User: What surface does this 67-residue minibinder cover on Cmr5, a protein associated with the CRISPR type III-B/RAMP module?

Target: MKSETTILKGIEQGRAKFAYDKVMEAKTQLKEKAPNYKQYAKKIPAMIKTNGLGATLVFMGSKAKDKNGNETAYGVLLNHIFEWLKKDSKPLYGDVANLESSTDLPGYVVSLASPQYRAMTLEVLAFVNWVRRFADGMIEGETSDGD

Starting binder: SMEEELKAMKRELEKIMRRIIRLMKMLNNAGGDDELKEALIEQFIEAIEAYLVLEEEIDALEAEIAQ

The predicted pose of the binder on its target:
């Protein structure tokens, strides 16, 4: 008989479960700004495909705090990507678990050899697609001021 | 028509997403009921697979219409 842990260890199902939990966290943390998180999750896959993973993560980090020092929707989404990569800890980039903060992730990513960079890019895209799907299904509203 | 079929498929995809979200809510509220949790996890896995299959079919039909 399969245990809960064994069943959820399937990479696709585990990725989806983690994304669901993170979208729930985003709703609670961001409240009326949660639609910004949804909007950004929709934009990030195209940004990665156009500008590359490293540049996209640097951009998200540059937007992570507002002028008052509060976490923005970009900061929350960057943290969720970081948390997933740490939890997943594949052999190709398992030392991502040693990073202290999501702000260290862009520098780590740009230091990767081509196979590791490509593998991480595919994983981030797969994860953010589940975040997008759940955000679209769970977060109401759109925002024009969250560009 | 292919456009009508596409709309019906998108409506079905939305239904699967709502089911997935319901299953996750039920799983989070299942407490210590291991039999219920196992059943919900199996249904969740099935729904995830169904979602991905249908999403792929939608993408293929959209590509065909664009040609």
């Amino acid at each position: 008989m399969k245990s809960e842990t064994t069943i959820l260890k399937g990479i696709e199902q585990g990725r989806a479960k983690f994304a669901y939990d993170k979208v729930m966290e985003a709703k609670t943390q961001l409240k009326e700004k949660a639609p910004n998180y949804k909007q950004y999750a929709k934009k990030i896959p195209a940004m990665i495909k156009t500008n590359g993973l490293g540049a996209t993560l640097v951009f998200m980090g540059s937007k992570a705090k507002d002028k008052n020092g509060n976490e923005t929707a970009y900061g929350v989404l960057l943290n969720h990507i970081f948390e997933w990569l740490k939890k997943d800890s594949k052999p190709l980039y398992g030392d991502v678990a040693n990073l202290e903060s999501s702000t260290d992730l862009p520098g780590y990513v740009v230091s990767l050899a081509s196979p590791q960079y490509r593998a991480m890019t595919l994983e981030v895209l797969a994860f953010v697609n589940w975040v997008r799907r759940f955000a679209d299904g769970m977060i109401e509203g759109e925002t024009s001021d969250g560009d | 028509s292919m456009e009508e079929e596409l709309k019906a498929m998108k409506r079905e995809l939305e239904k699967i997403m709502r089911r997935i979200i319901r299953l996750m809510k039920m799983l989070n509220n299942a407490g210590g009921d291991d039999e219920l949790k196992e059943a919900l996890i199996e249904q969740f896995i099935e729904a995830i697979e169904a979602y991905l299959v249908l999403e792929e079919e939608i993408d293929a039909l959209e590509a065909e219409i664009a040609q």

Reply: It covers a helical surface where the target's W130, F134, M138 and Y20 lie among charged residues such as E12, K17 and R133. Both binder helices face it. All structures and outcomes here are computed predictions, without experimental confirmation. Each design makes a substitution in the best binder so far, called the reference, which is initially the starting sequence.

User: Is K25E an improvement over the reference?

Reply: No, it is predicted to be on par. Lysine and glutamate at this helix 1 position both just graze target Y20, which may be why reversing the charge matters little. Binder F44 also gains contact with target A16, without evident benefit.

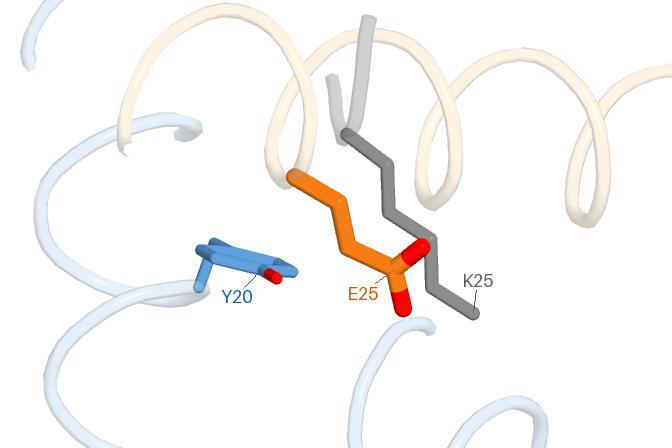
K25E beside target Y20, with the old side chain gray, the new one orange and target residues blue. Here and below, any dashes link polar atoms that lie close in one sampled model; the discussion ignores those that don't recur across predictions.

User: Does I21D help or hurt?

Reply: It hurts predicted binding severely. I21, on helix 1, rests against target G137 and M138, whereas the aspartate design cannot be placed reliably. Burying a charge against that nonpolar patch is probably costly.

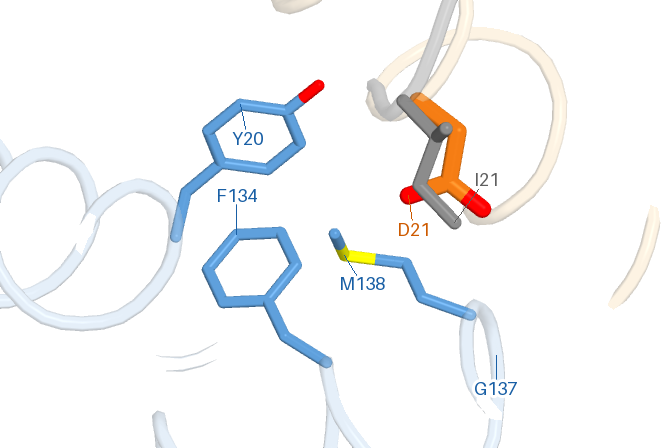
I21D overlaid on the reference pose, with target Y20, F134, G137 and M138.

User: What happens to binding with K37R?

Reply: It is roughly unchanged in the prediction. Neither lysine nor arginine at this helix 2 position keeps a consistent contact with the target.

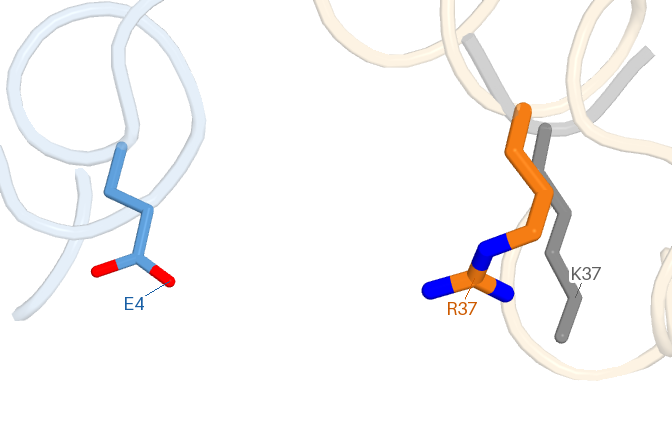
K37R with target E4.

User: Is M17L a neutral change?

Reply: Yes, it is modelled as neutral. On helix 1, leucine lies against target R133 and F134 as methionine does, and binder I21 picks up F134 too. Either hydrophobic side chain seems to fill the site.

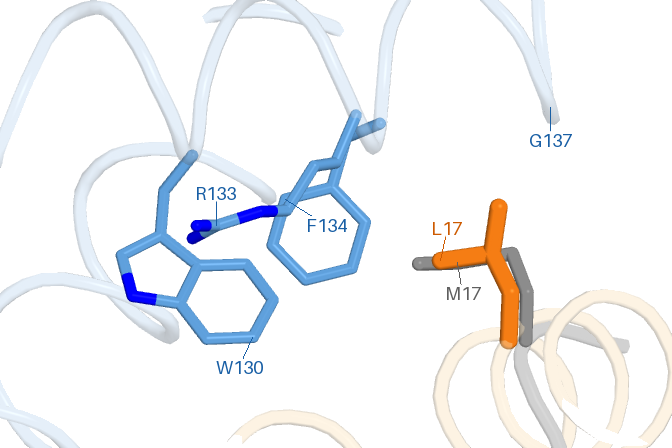
M17L with target W130, R133, F134 and G137.

User: Is binding worse or better with I21L?

Reply: Neither, as computed. Leucine keeps target M138 and trades G137 for Y20 and F134. Set beside the aspartate result, this suggests that nonpolar character matters more here than exact branching.

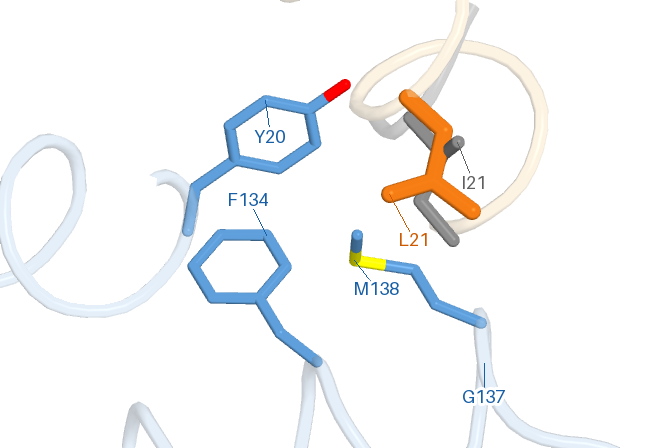
I21L with target Y20, F134, G137 and M138.

User: Does M24P improve on the reference?

Reply: No, it is a predicted step backward. M24 nestles against target K17 and Y20, while the proline design has no dependable bound arrangement. Proline lacks methionine's reach and a backbone hydrogen-bond donor, so it may both lose packing and distort helix 1.

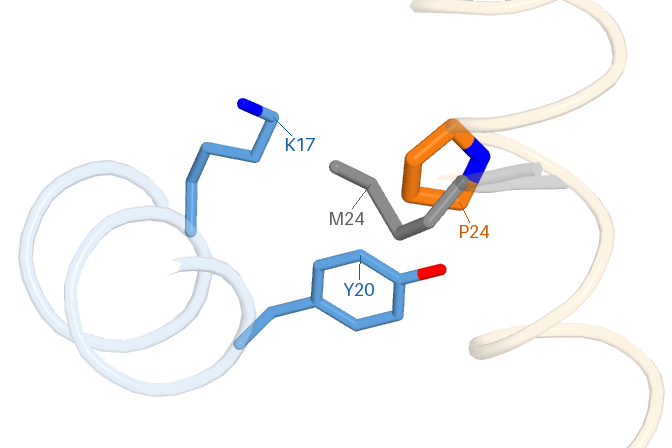
M24P with target K17 and Y20.

User: Does Y51S help or hurt?

Reply: It is expected to hurt. Y51, on helix 2, lies against target W130 and R133, and with serine the binder's placement becomes uncertain. Serine keeps a hydroxyl but probably cannot replace the broad ring surface that suits tryptophan and arginine.

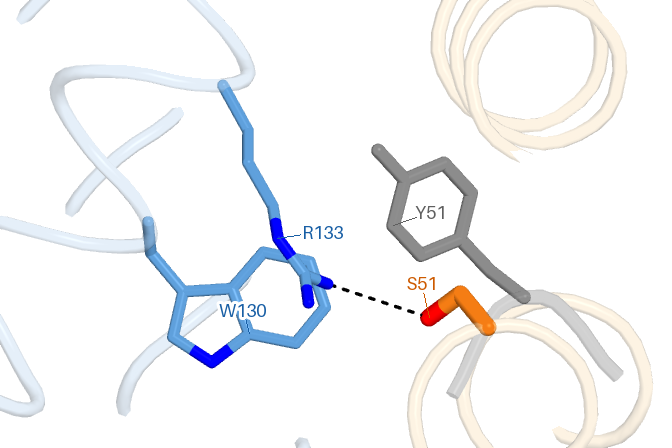
Y51S with target W130 and R133.

User: What happens if we go with Y51D?

Reply: Predicted binding gets weaker. No reliable complex emerges to show new contacts. Aspartate could in principle attract target R133, but its charge apparently does not make up for the missing ring.

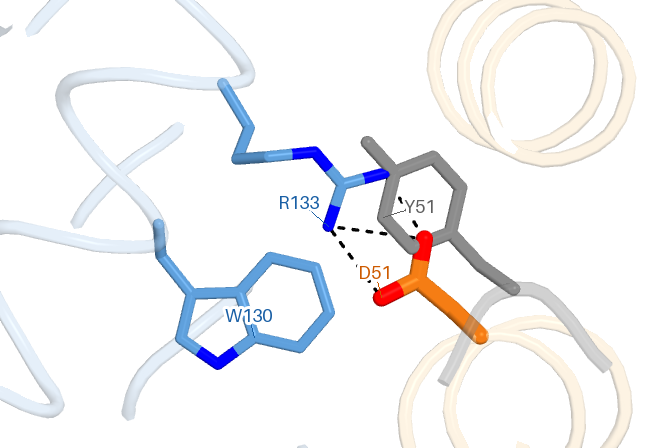
Y51D with target W130 and R133.

User: Is L52Y neutral for binding?

Reply: No, it is computed to be detrimental. L52, on helix 2, fits against target E12 and W130, while the tyrosine design has no clear placement. The larger, more rigid side chain may crowd this spot.

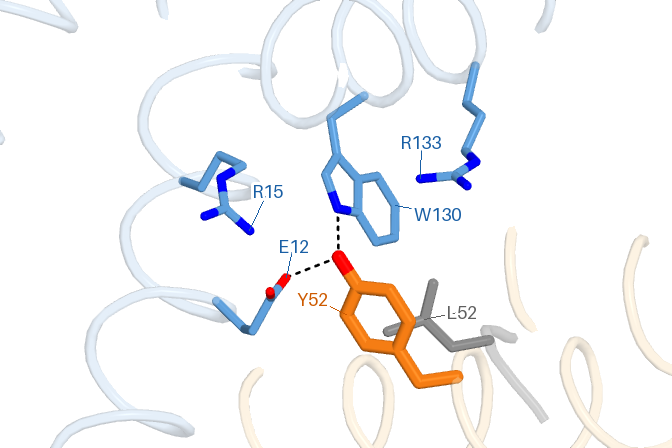
L52Y with target E12, R15, W130 and R133.

User: Is binding worse or better with I48N?

Reply: Far worse, by prediction. I48, on helix 2, presses against target W130, and asparagine leaves the bound arrangement unresolved. A polar amide is probably a poor cover for the tryptophan ring.

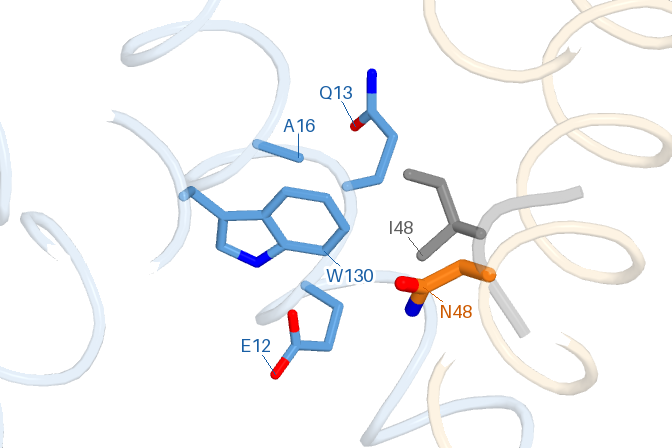
I48N with target E12, Q13, A16 and W130.

User: Is the M17N design an improvement?

Reply: No, it is modelled as a large step backward. Methionine covers target R133 and F134, but asparagine gives no trustworthy complex. Since leucine is tolerated, the likely problem is lost hydrophobic surface.

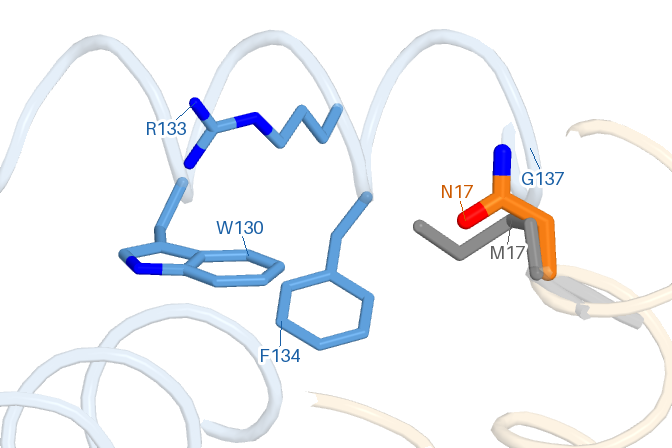
M17N overlaid on the reference pose, with target W130, R133, F134 and G137.

User: Does E55R help or hurt?

Reply: It hurts in the prediction. E55, on helix 2, forms a salt bridge with target R133. The arginine design cannot be positioned with confidence, plausibly because attraction turns into repulsion.

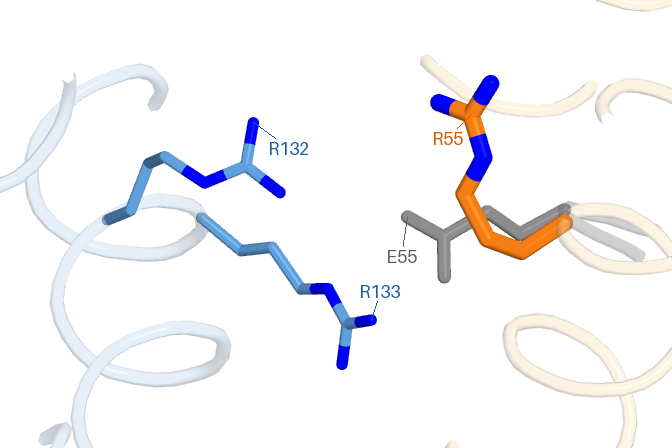
E55R with target R132 and R133.

User: What does K37E do to binding?

Reply: Very little, as modelled. Glutamate, like lysine, finds no lasting partner on the target, although binder I21 adds contact with target F134. Position 37 appears to accept either charge.

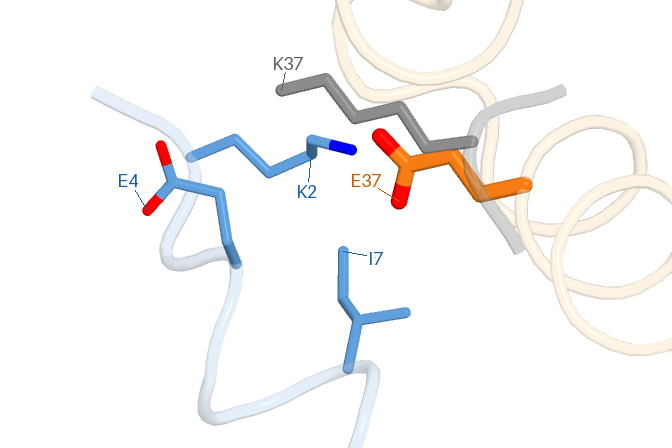
K37E with target K2, E4 and I7.

User: Is Y51Q a neutral substitution?

Reply: No, it is predicted to be strongly detrimental. Tyrosine's packing against target W130 and R133 gives way to an uncertain placement. Serine, aspartate and glutamine all point to the value of the ring, though the contacts do not explain why glutamine fares worst.

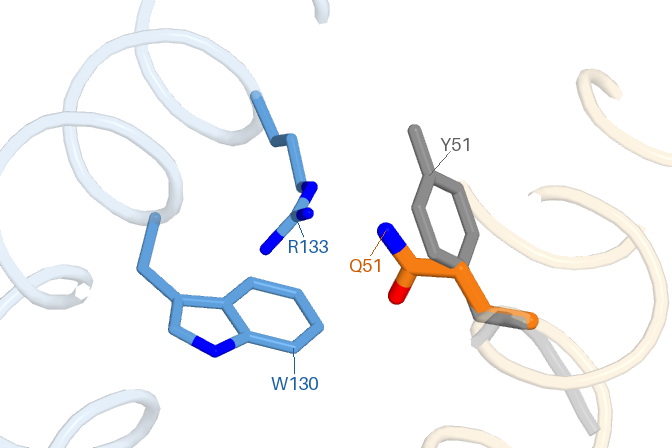
Y51Q overlaid on the reference pose, with target W130 and R133.

User: Is binding worse or better with I41R?

Reply: Better, as computed, so I41R is carried forward in the new reference. On helix 2, isoleucine sits against target E4, whereas arginine only brushes Q13. Binder I48 also gains contact with target A16. Arginine may suit these polar surroundings or let the helix settle differently, but its own slight contact hardly explains the gain.

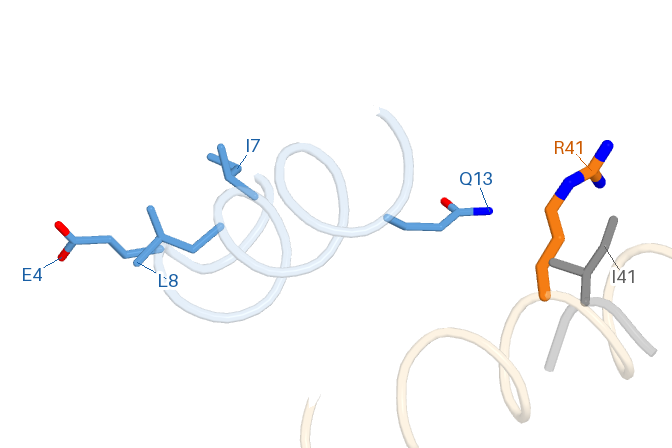
I41R with target E4, I7, L8 and Q13.

User: Is E55D an improvement over that reference?

Reply: No, predicted binding falls sharply. In this reference E55 forms salt bridges with target R132 and R133, while aspartate keeps only R133. The charge is the same, so shorter reach is the likely cause. An added contact between binder I21 and target F134 does not compensate.

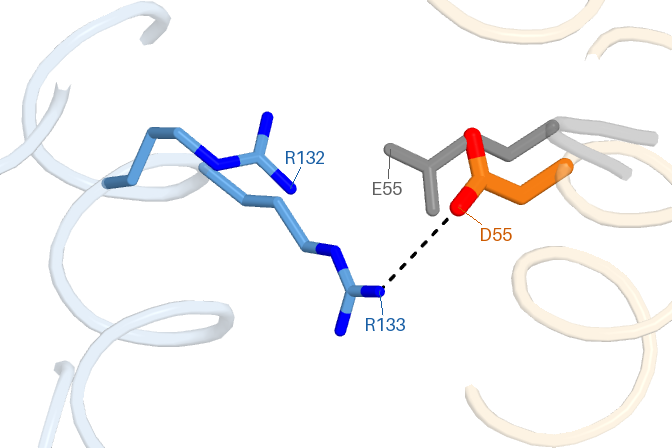
E55D with target R132 and R133.

User: Does F44L help or hurt?

Reply: It helps greatly in the prediction, and joins I41R in the reference. Before the substitution, F44 on helix 2 leans on target Q13 and A16, while leucine merely skims Q13. Elsewhere, binder I21 gains target F134, binder M24 gains target A16, and binder L27 gains target K17. In exchange, binder I21, I48 and Y51 lose target Y20, A16 and W130, respectively. Removing the bulky ring may let helix 1 seat more snugly.

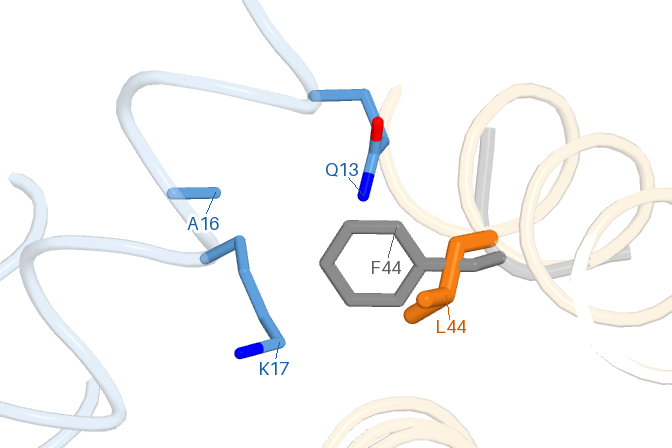
F44L with target Q13, A16 and K17.

User: Which design is best overall?

Reply: The one carrying I41R and F44L. It is predicted to bind far better than the start, and its interface is modelled with confidence.

Final binder: SMEEELKAMKRELEKIMRRIIRLMKMLNNAGGDDELKEALREQLIEAIEAYLVLEEEIDALEAEIAQ

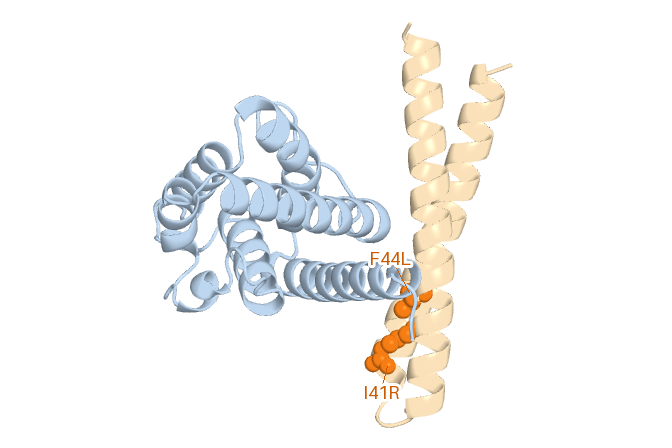
The final complex, with the target pale blue, the binder pale orange and the I41R and F44L side chains as orange spheres.

User: What does this target want from a binder?

Reply: The predictions favor a hydrophobic center bordered by complementary charges. On binder helix 1, that means methionine or leucine at 17 against target R133 and F134, isoleucine or leucine at 21 near target M138, and methionine at 24 against target K17 and Y20. On helix 2, they favor I48 and L52 against target W130, tyrosine at 51 beside target R133, leucine over phenylalanine at 44, and arginine over isoleucine at 41.

At the border, they favor glutamate at 55, long enough to reach target R132 and R133. The final model also shows binder E49 in a salt bridge with target K9, and binder N28 hydrogen bonding to target K17 and D21, though no substitution tests either.

Binder positions 25 and 37 appear to tolerate either charge. The predictions argue against polar replacements at 17, 21 and 48, proline at 24, trading the ring at 51 for a smaller polar group, tyrosine at 52, and a shorter or positively charged side chain at 55.